# Tuning a minibinder against Imm1

The target was the immunity protein Imm1 from Streptosporangiales, or possibly one domain of it. The binding site combined a helix rich in acidic residues with nearby loops bearing tryptophans and polar side chains.

Target sequence: MTADKVLGDAIRAVQRDMEATGLPGRLGFAVPDWDDLGYLRVEYQGQYSGSGLRGEEKHEPVTALVLIADLAQEVIAEQEWRTWPTCPEHSLGLHPKRVDQAALWMCEGAGGHPVAAIGELA

The starting design, a 94-residue minibinder: NNLTPSDREDLVIFIALVMQGVEAGDADAALQAMGQTVERKLKSSQEYAELDEALANYKTDDPNVKWLLKMLRLIVQKGQRKAKKEEEARAAQQ

This is the structural model for those sequences.
């Protein structure tokens, strides 16, 4: 699977989660002009993720889902000054994690629990 | 930490904001307060760089604290880039 398809599928999954949870706007990829190393970043409403996309992470779908979800959280927090997505039971931000062969939104409250697969928030 | 007394006071303030946000379950308020406090207290690119280094050396096992510290570092790094650009522009005009 090409890196472009893997990243495209990942950003579309996170975009679905934004739409399902009522967060407006659209995610994209961009290289900001201030980044001398030229790393591709997740972009949201003219802001860029604080971390860039790196080498081998782009080739594996579960890793890409976790990475893109994490970068989206960075840029959404910076643009909106809020955590997204949040755990409905614990009012804390969710953490994207690989668990076996799945990319999950994990709540780290009360000993930790999964909330949904990335792309499947309701 | 090997910080000046002023840098240690700033670190304590920011860590307190992070810890309060996690304790209250209100990370949004913590993010907003951190952003406002950075803009109010830090002026030079060197001040931003010193705080970022102090934050990098702060260790925790709590994932919620770790995430807010990551966001604080990103806020500080963005401020550093802006302050450095302003300083270079002023130097070029002198």
């Amino acid at each position: 699977m090409t890196a472009d398809k893997v990243l495209g599928d990942a950003i579309r999954a996170v975009q679905r989660d934004m739409e399902a949870t009522g967060l407006p706007g659209r995610l994209g990829f961009a290289v900001p002009d201030w980044d001398d190393l030229g790393y591709l970043r997740v972009e949201y409403q003219g802001q860029y993720s604080g971390s860039g996309l790196r080498g081998e992470e782009k080739h594996e779908p579960v890793t890409a889902l976790v990475l893109i979800a994490d970068l989206a959280q960075e840029v959404i927090a910076e643009q909106e000054w809020r955590t997204w997505p949040t755990c409905p039971e614990h009012s804390l931000g969710l953490h994207p994690k690989r668990v076996d062969q799945a990319a999950l939104w994990m709540c780290e409250g009360a000993g930790g629990h999964p909330v949904a697969a990335i792309g499947e928030l309701a | 930490n090997n910080l000046t007394p002023s840098d240690r006071e700033d670190l304590v303030i920011f860590i307190a904001l992070v810890m309060q946000g996690v304790e209250a379950g209100d990370a949004d308020a913590a993010l907003q307060a951190m952003g406002q406090t950075v803009e109010r207290k830090l002026k030079s690119s060197q001040e931003y760089a010193e705080l970022d280094e102090a934050l990098a050396n702060y260790k925790t096992d709590d994932p919620n604290v770790k995430w807010l510290l990551k966001m604080l570092r990103l806020i500080v790094q963005k401020g550093q880039r802006k302050a450095k650009k302003e300083e270079e522009a002023r130097a070029a005009q002198q």

The binder met the target through its second and fourth helices. A script chose the changes, applying each set to the best design so far. Nothing here was measured: all structures and outcomes are computed predictions.

## Candidate 1: D28E and N64R

Binder D28, in helix 2, hydrogen-bonded to target T83 and lay against R82, while binder N64, in helix 4, hydrogen-bonded to target H95. The pair of changes was heavily disfavored by the calculation. No reliable bound arrangement emerged. Longer side chains may have disrupted those bonds, but neither change can be singled out.

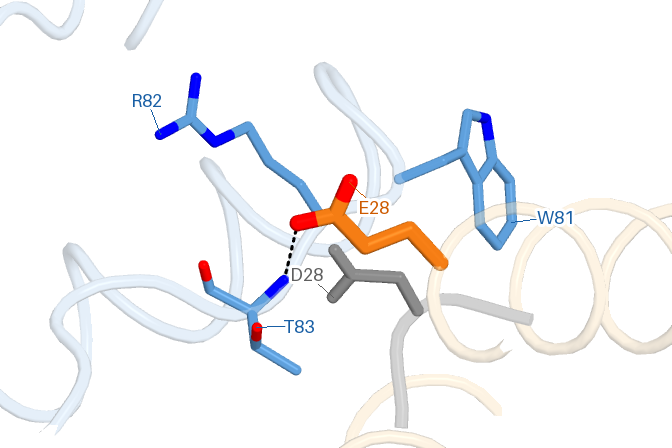
D28E beside target W81, R82 and T83, with the old side chain gray, the new one orange and target residues blue. Each close-up shows one of several predicted models, with close polar atoms joined by dashes; the text counts only contacts that most of the models share.

## Candidate 2: L74A

Binder L74, in helix 4, rested against target G50 and E74. Alanine came out ahead in the prediction and was carried forward. It touched target E78, and helix 2 gained contacts with target W81 and T83, although binder K70 lost its salt bridge to target E74. A smaller side chain plausibly let the surfaces settle together better.

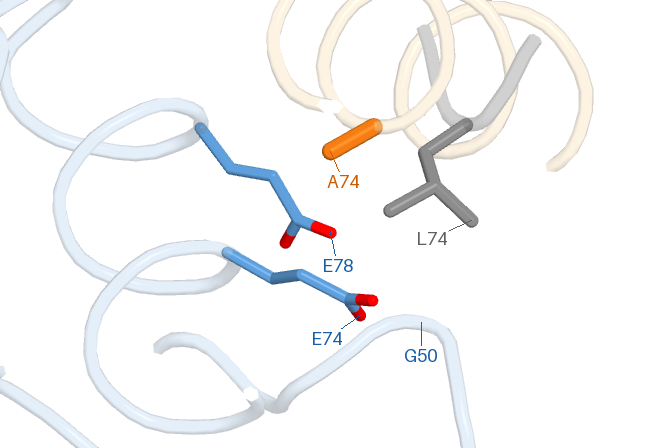
L74A with target G50, E74 and E78.

## Candidate 3: Q36M and N64G

Binder Q36, in helix 2, contacted target W81, and binder N64 now lay against target L92 and E108. The prediction was essentially unchanged, and neither change was kept. Methionine found no lasting partner, and glycine only grazed L92. The binder shifted, and a new salt bridge from its K66 to target E108 may have offset the losses.

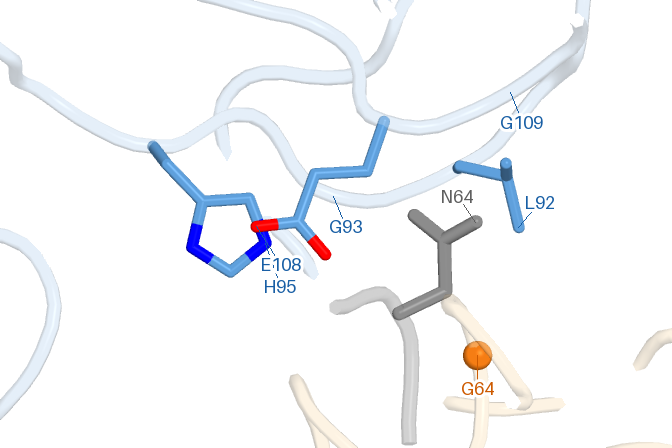
N64G with target L92, G93, H95, E108 and G109.

## Candidate 4: A74I

Binder A74 presented just a methyl group to target E78. Isoleucine underperformed in silico. It reached both E74 and E78 on the target, but binder W67 and K78 lost hydrogen bonds to the target backbone. As with leucine, extra bulk here probably compromised the fit elsewhere.

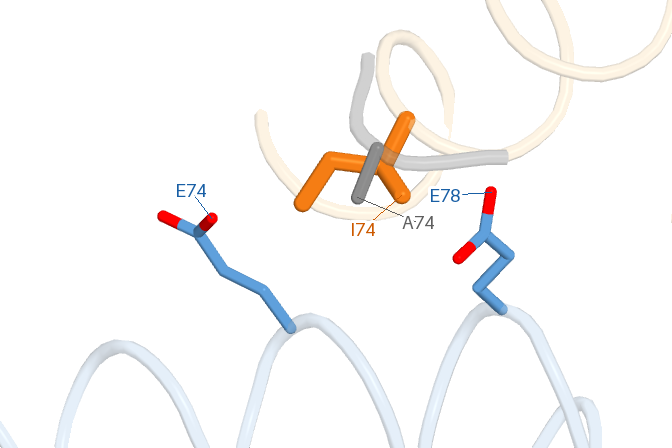
A74I with target E74 and E78.

## Candidate 5: G35K

Binder G35, in helix 2, made only glancing contact with target W81. The lysine version was expected to be a much weaker binder. Lysine lay against W81, while binder Q32 and Q36 stopped doing so. Glycine's lack of a side chain likely left room for the tryptophan to nestle among those neighbors.

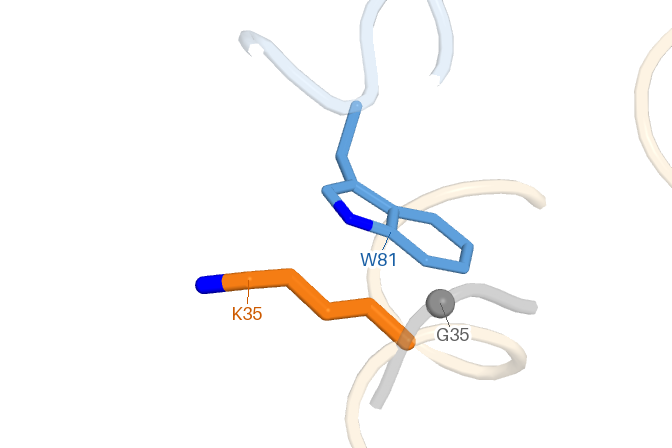
G35K with target W81.

## Candidate 6: M71N

From helix 4, binder M71 spanned Q73, E74 and A77 on the target helix. Asparagine fell far behind in the prediction. Of those partners, it retained only A77. A short, polar amide seems a poor substitute for a flexible, nonpolar chain that can spread across a helix surface.

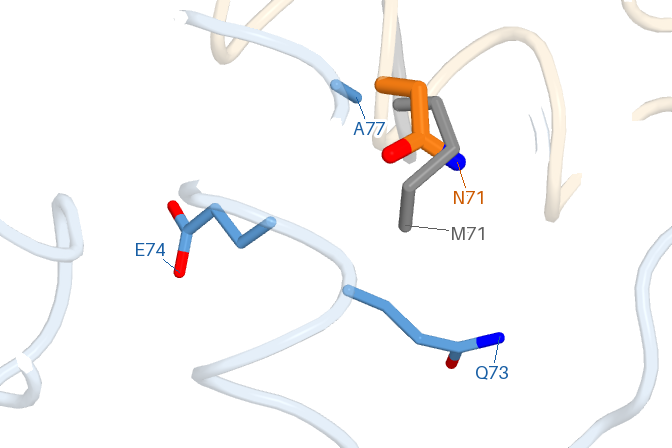
M71N with target Q73, E74 and A77.

## Candidate 7: A74E

This change put an acid in place of binder A74, which touched target E78. The calculation disfavored it. The glutamate hydrogen-bonded to the backbone of target G50, but sat close to the target's negatively charged E74 and E78. Repulsion and added bulk probably outweighed the new bond.

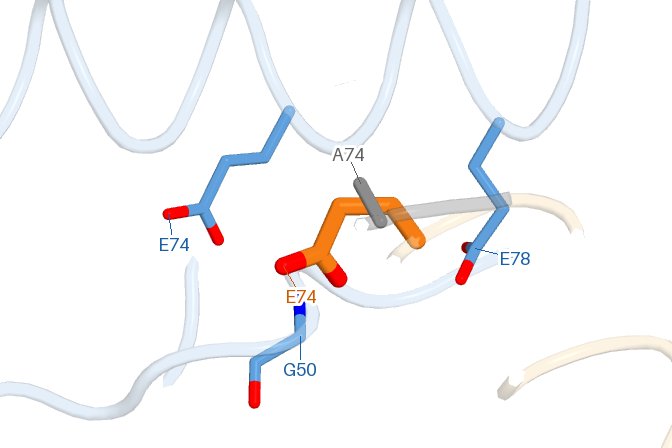
A74E with target G50, E74 and E78.

## Candidate 8: N64D

Binder N64 sat against target loop residues L92 and E108. With aspartate, the design was expected to be a weaker binder. The L92 contact survived, but the E108 contact did not. Since aspartate and asparagine are nearly the same shape, repulsion from E108 is a reasonable explanation.

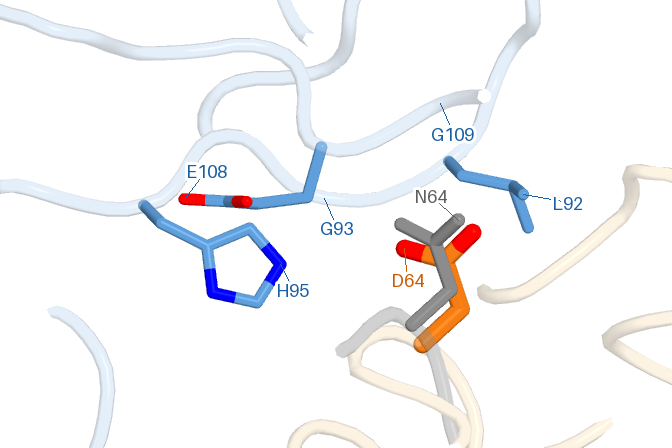
N64D with target L92, G93, H95, E108 and G109.

## Candidate 9: F14L

Binder F14, in helix 1, had no persistent contact with the target. The leucine version outperformed the best design so far in silico, and F14L was kept alongside L74A. Leucine also stayed clear of the target, so the contacts do not explain the gain. Better packing within the binder is one possibility.

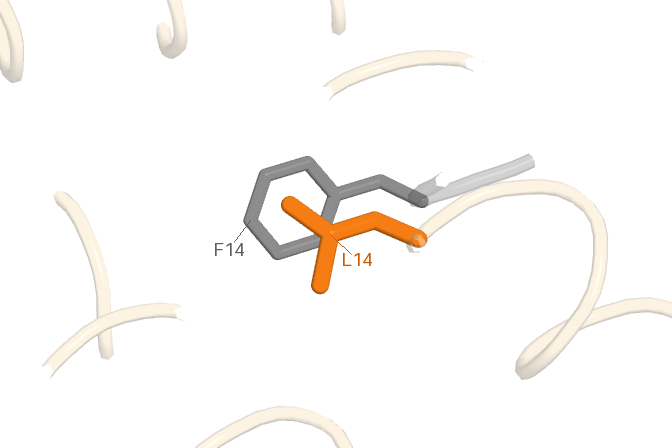
F14L, with no target residue near enough to show.

## Candidate 10: R81F

Binder R81, in helix 4, leaned on target W34 and formed a salt bridge with target E78. Phenylalanine was strongly disfavored by the calculation. Its ring still met W34, but the salt bridge was gone. Arginine probably suited this spot because it offered both a flat face and a positive charge.

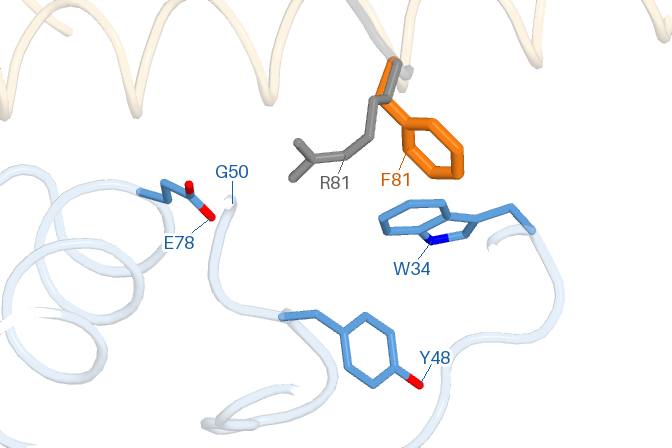
R81F with target W34, Y48, G50 and E78.

## Candidate 11: A27G

Binder A27, in helix 2, contacted target T83. Glycine came out about level in the prediction, so alanine stayed. The glycine merely brushed target T83, S91 and L92, while binder D28 picked up target R82. The alanine methyl apparently contributed little that could not be made up elsewhere.

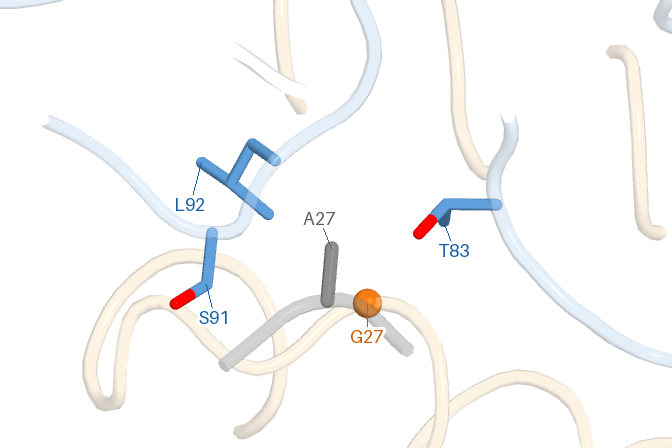
A27G with target T83, S91 and L92.

## Candidate 12: L31Y

Binder L31, in helix 2, was tucked among target A77, W81, R82 and T83. Tyrosine underperformed in silico by a wide margin. It kept those partners and hydrogen-bonded to the A77 backbone, but binder A27, Q36 and M71 lost their contacts with target T83, W81 and A77, respectively. The larger ring may have pushed its neighbors out of place.

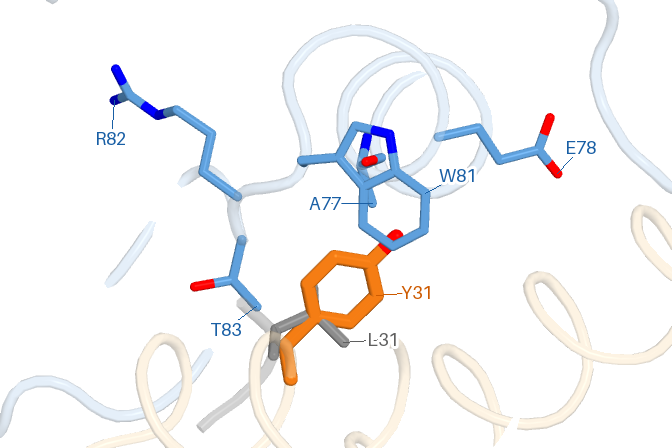
L31Y with target A77, E78, W81, R82 and T83.

## Candidate 13: N64D and A83Q

Binder N64 touched target E108, whereas binder A83, farther along helix 4, had no regular target partner. This candidate came out far behind in the prediction. Aspartate traded E108 for target L92 and a hydrogen bond to H95, glutamine stayed unengaged, and binder D28 lost a hydrogen bond to target T83. Repulsion may again have contributed, but N64D was tried alone only before F14L, so each change's share is uncertain.

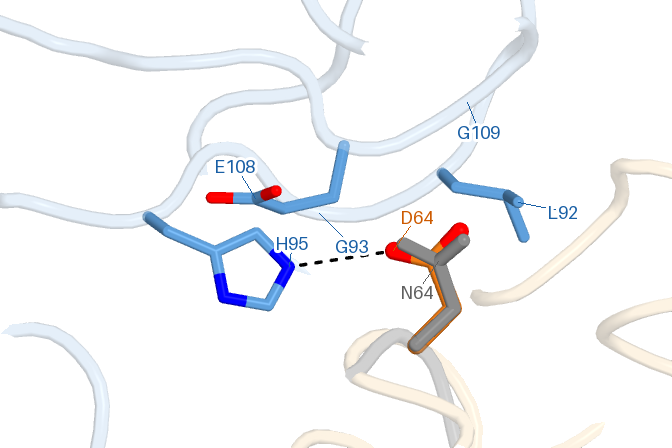
N64D with target L92, G93, H95, E108 and G109.

## Candidate 14: L68S

Binder L68, in helix 4, only skimmed target T83. Serine was disfavored by the calculation. It made no lasting target contact, and binder D28 and L31 lost interactions with T83, although binder A27 gained one. Leucine may have supported helix 2 from within the binder.

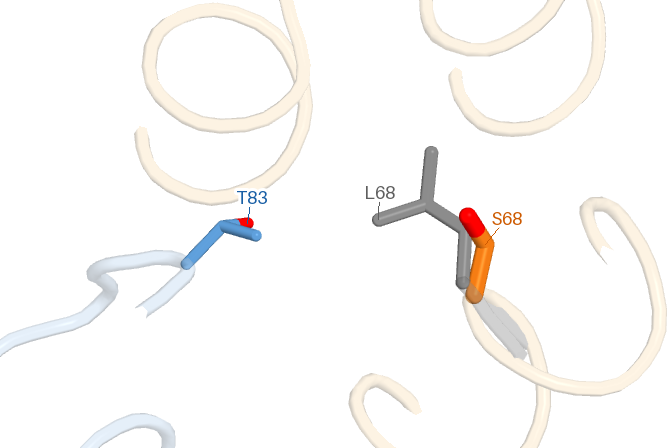
L68S with target T83.

## Candidate 15: S6T and A27P

Binder S6 sat in a loop without a consistent target partner, and binder A27 rested on target T83. Together, the changes were favored by the calculation, and both were kept. Threonine remained off the interface, while proline touched target S91 as well as T83. Its ring may have filled that space better, although neither change was tried alone.

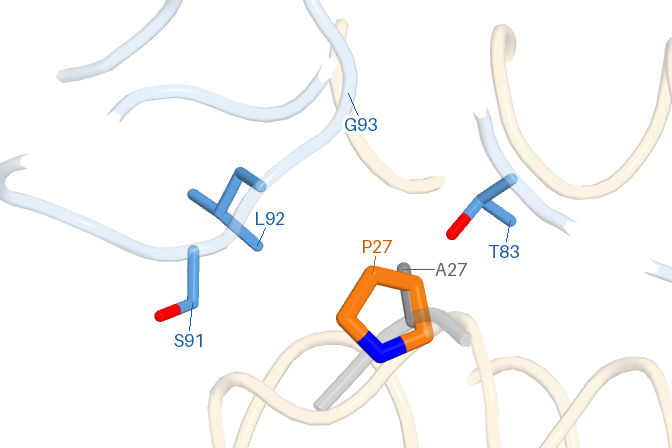
A27P with target T83, S91, L92 and G93.

## Candidate 16: I75N and K78L

In helix 4, binder I75 lay against target W81, while binder K78 hydrogen-bonded to target Q47 and Q79 and touched E78. The resulting design was expected to be a far weaker binder. Asparagine contacted target E78 and W81, and leucine contacted Q47 and E78, but lysine's hydrogen bonds vanished. So did those from binder Q32 to the backbone of target E80 and W81. Either change could be responsible, since one made a nonpolar contact polar and the other removed a charged hydrogen-bond donor.

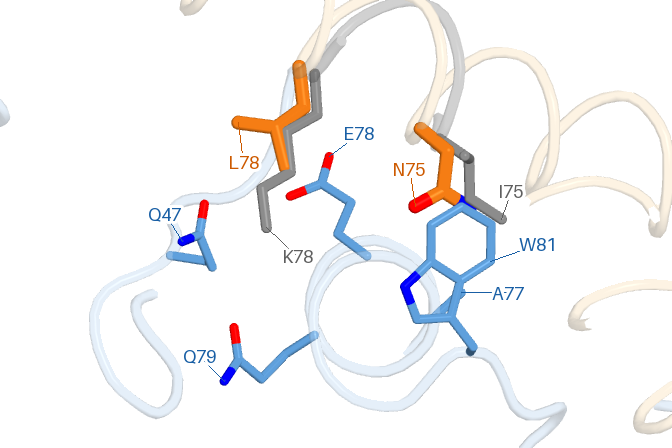
I75N and K78L with target Q47, A77, E78, Q79 and W81.

## The final design

Candidate 15 was the best overall, carrying S6T, F14L, A27P and L74A. It came out far ahead of the starting design in the prediction, and its interface was modelled with confidence.

Final sequence: NNLTPTDREDLVILIALVMQGVEAGDPDAALQAMGQTVERKLKSSQEYAELDEALANYKTDDPNVKWLLKMLRAIVQKGQRKAKKEEEARAAQQ

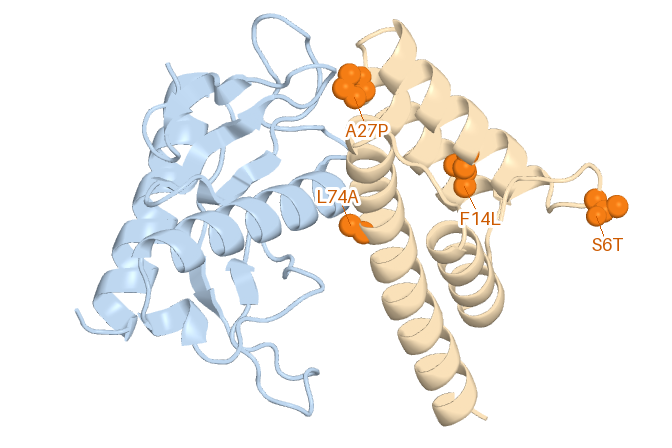
The final complex, with the target pale blue, the binder pale orange and side chains that differ from the start as orange spheres.

## What Imm1 wants from a binder

On binder helix 2, the predictions favor a close fit around target W81 through T83: leucine at 31, glycine at 35 and a compact residue at 27. Binder D28 and Q32 supplied hydrogen bonds there, while binder Q36 and E39 flanked the tryptophan.

On helix 4, they favor methionine at 71, a small residue at 74, a nonpolar one at 68 and a neutral one at 64. Binder W67, never varied, lay among target Q73, T83, G93 and H95, and binder I75 met target W81. Positive side chains complemented the site: binder K70 paired with target D70, binder R81 with target E78, and binder K78 bonded to target Q47 and Q79.

The predictions argue against extra bulk at binder positions 31, 35 and 74, acids at 64 and 74, short polar residues at 68 and 71, and losing the charge at 81. They favor side chains that fit their own spot while leaving their neighbors' contacts intact.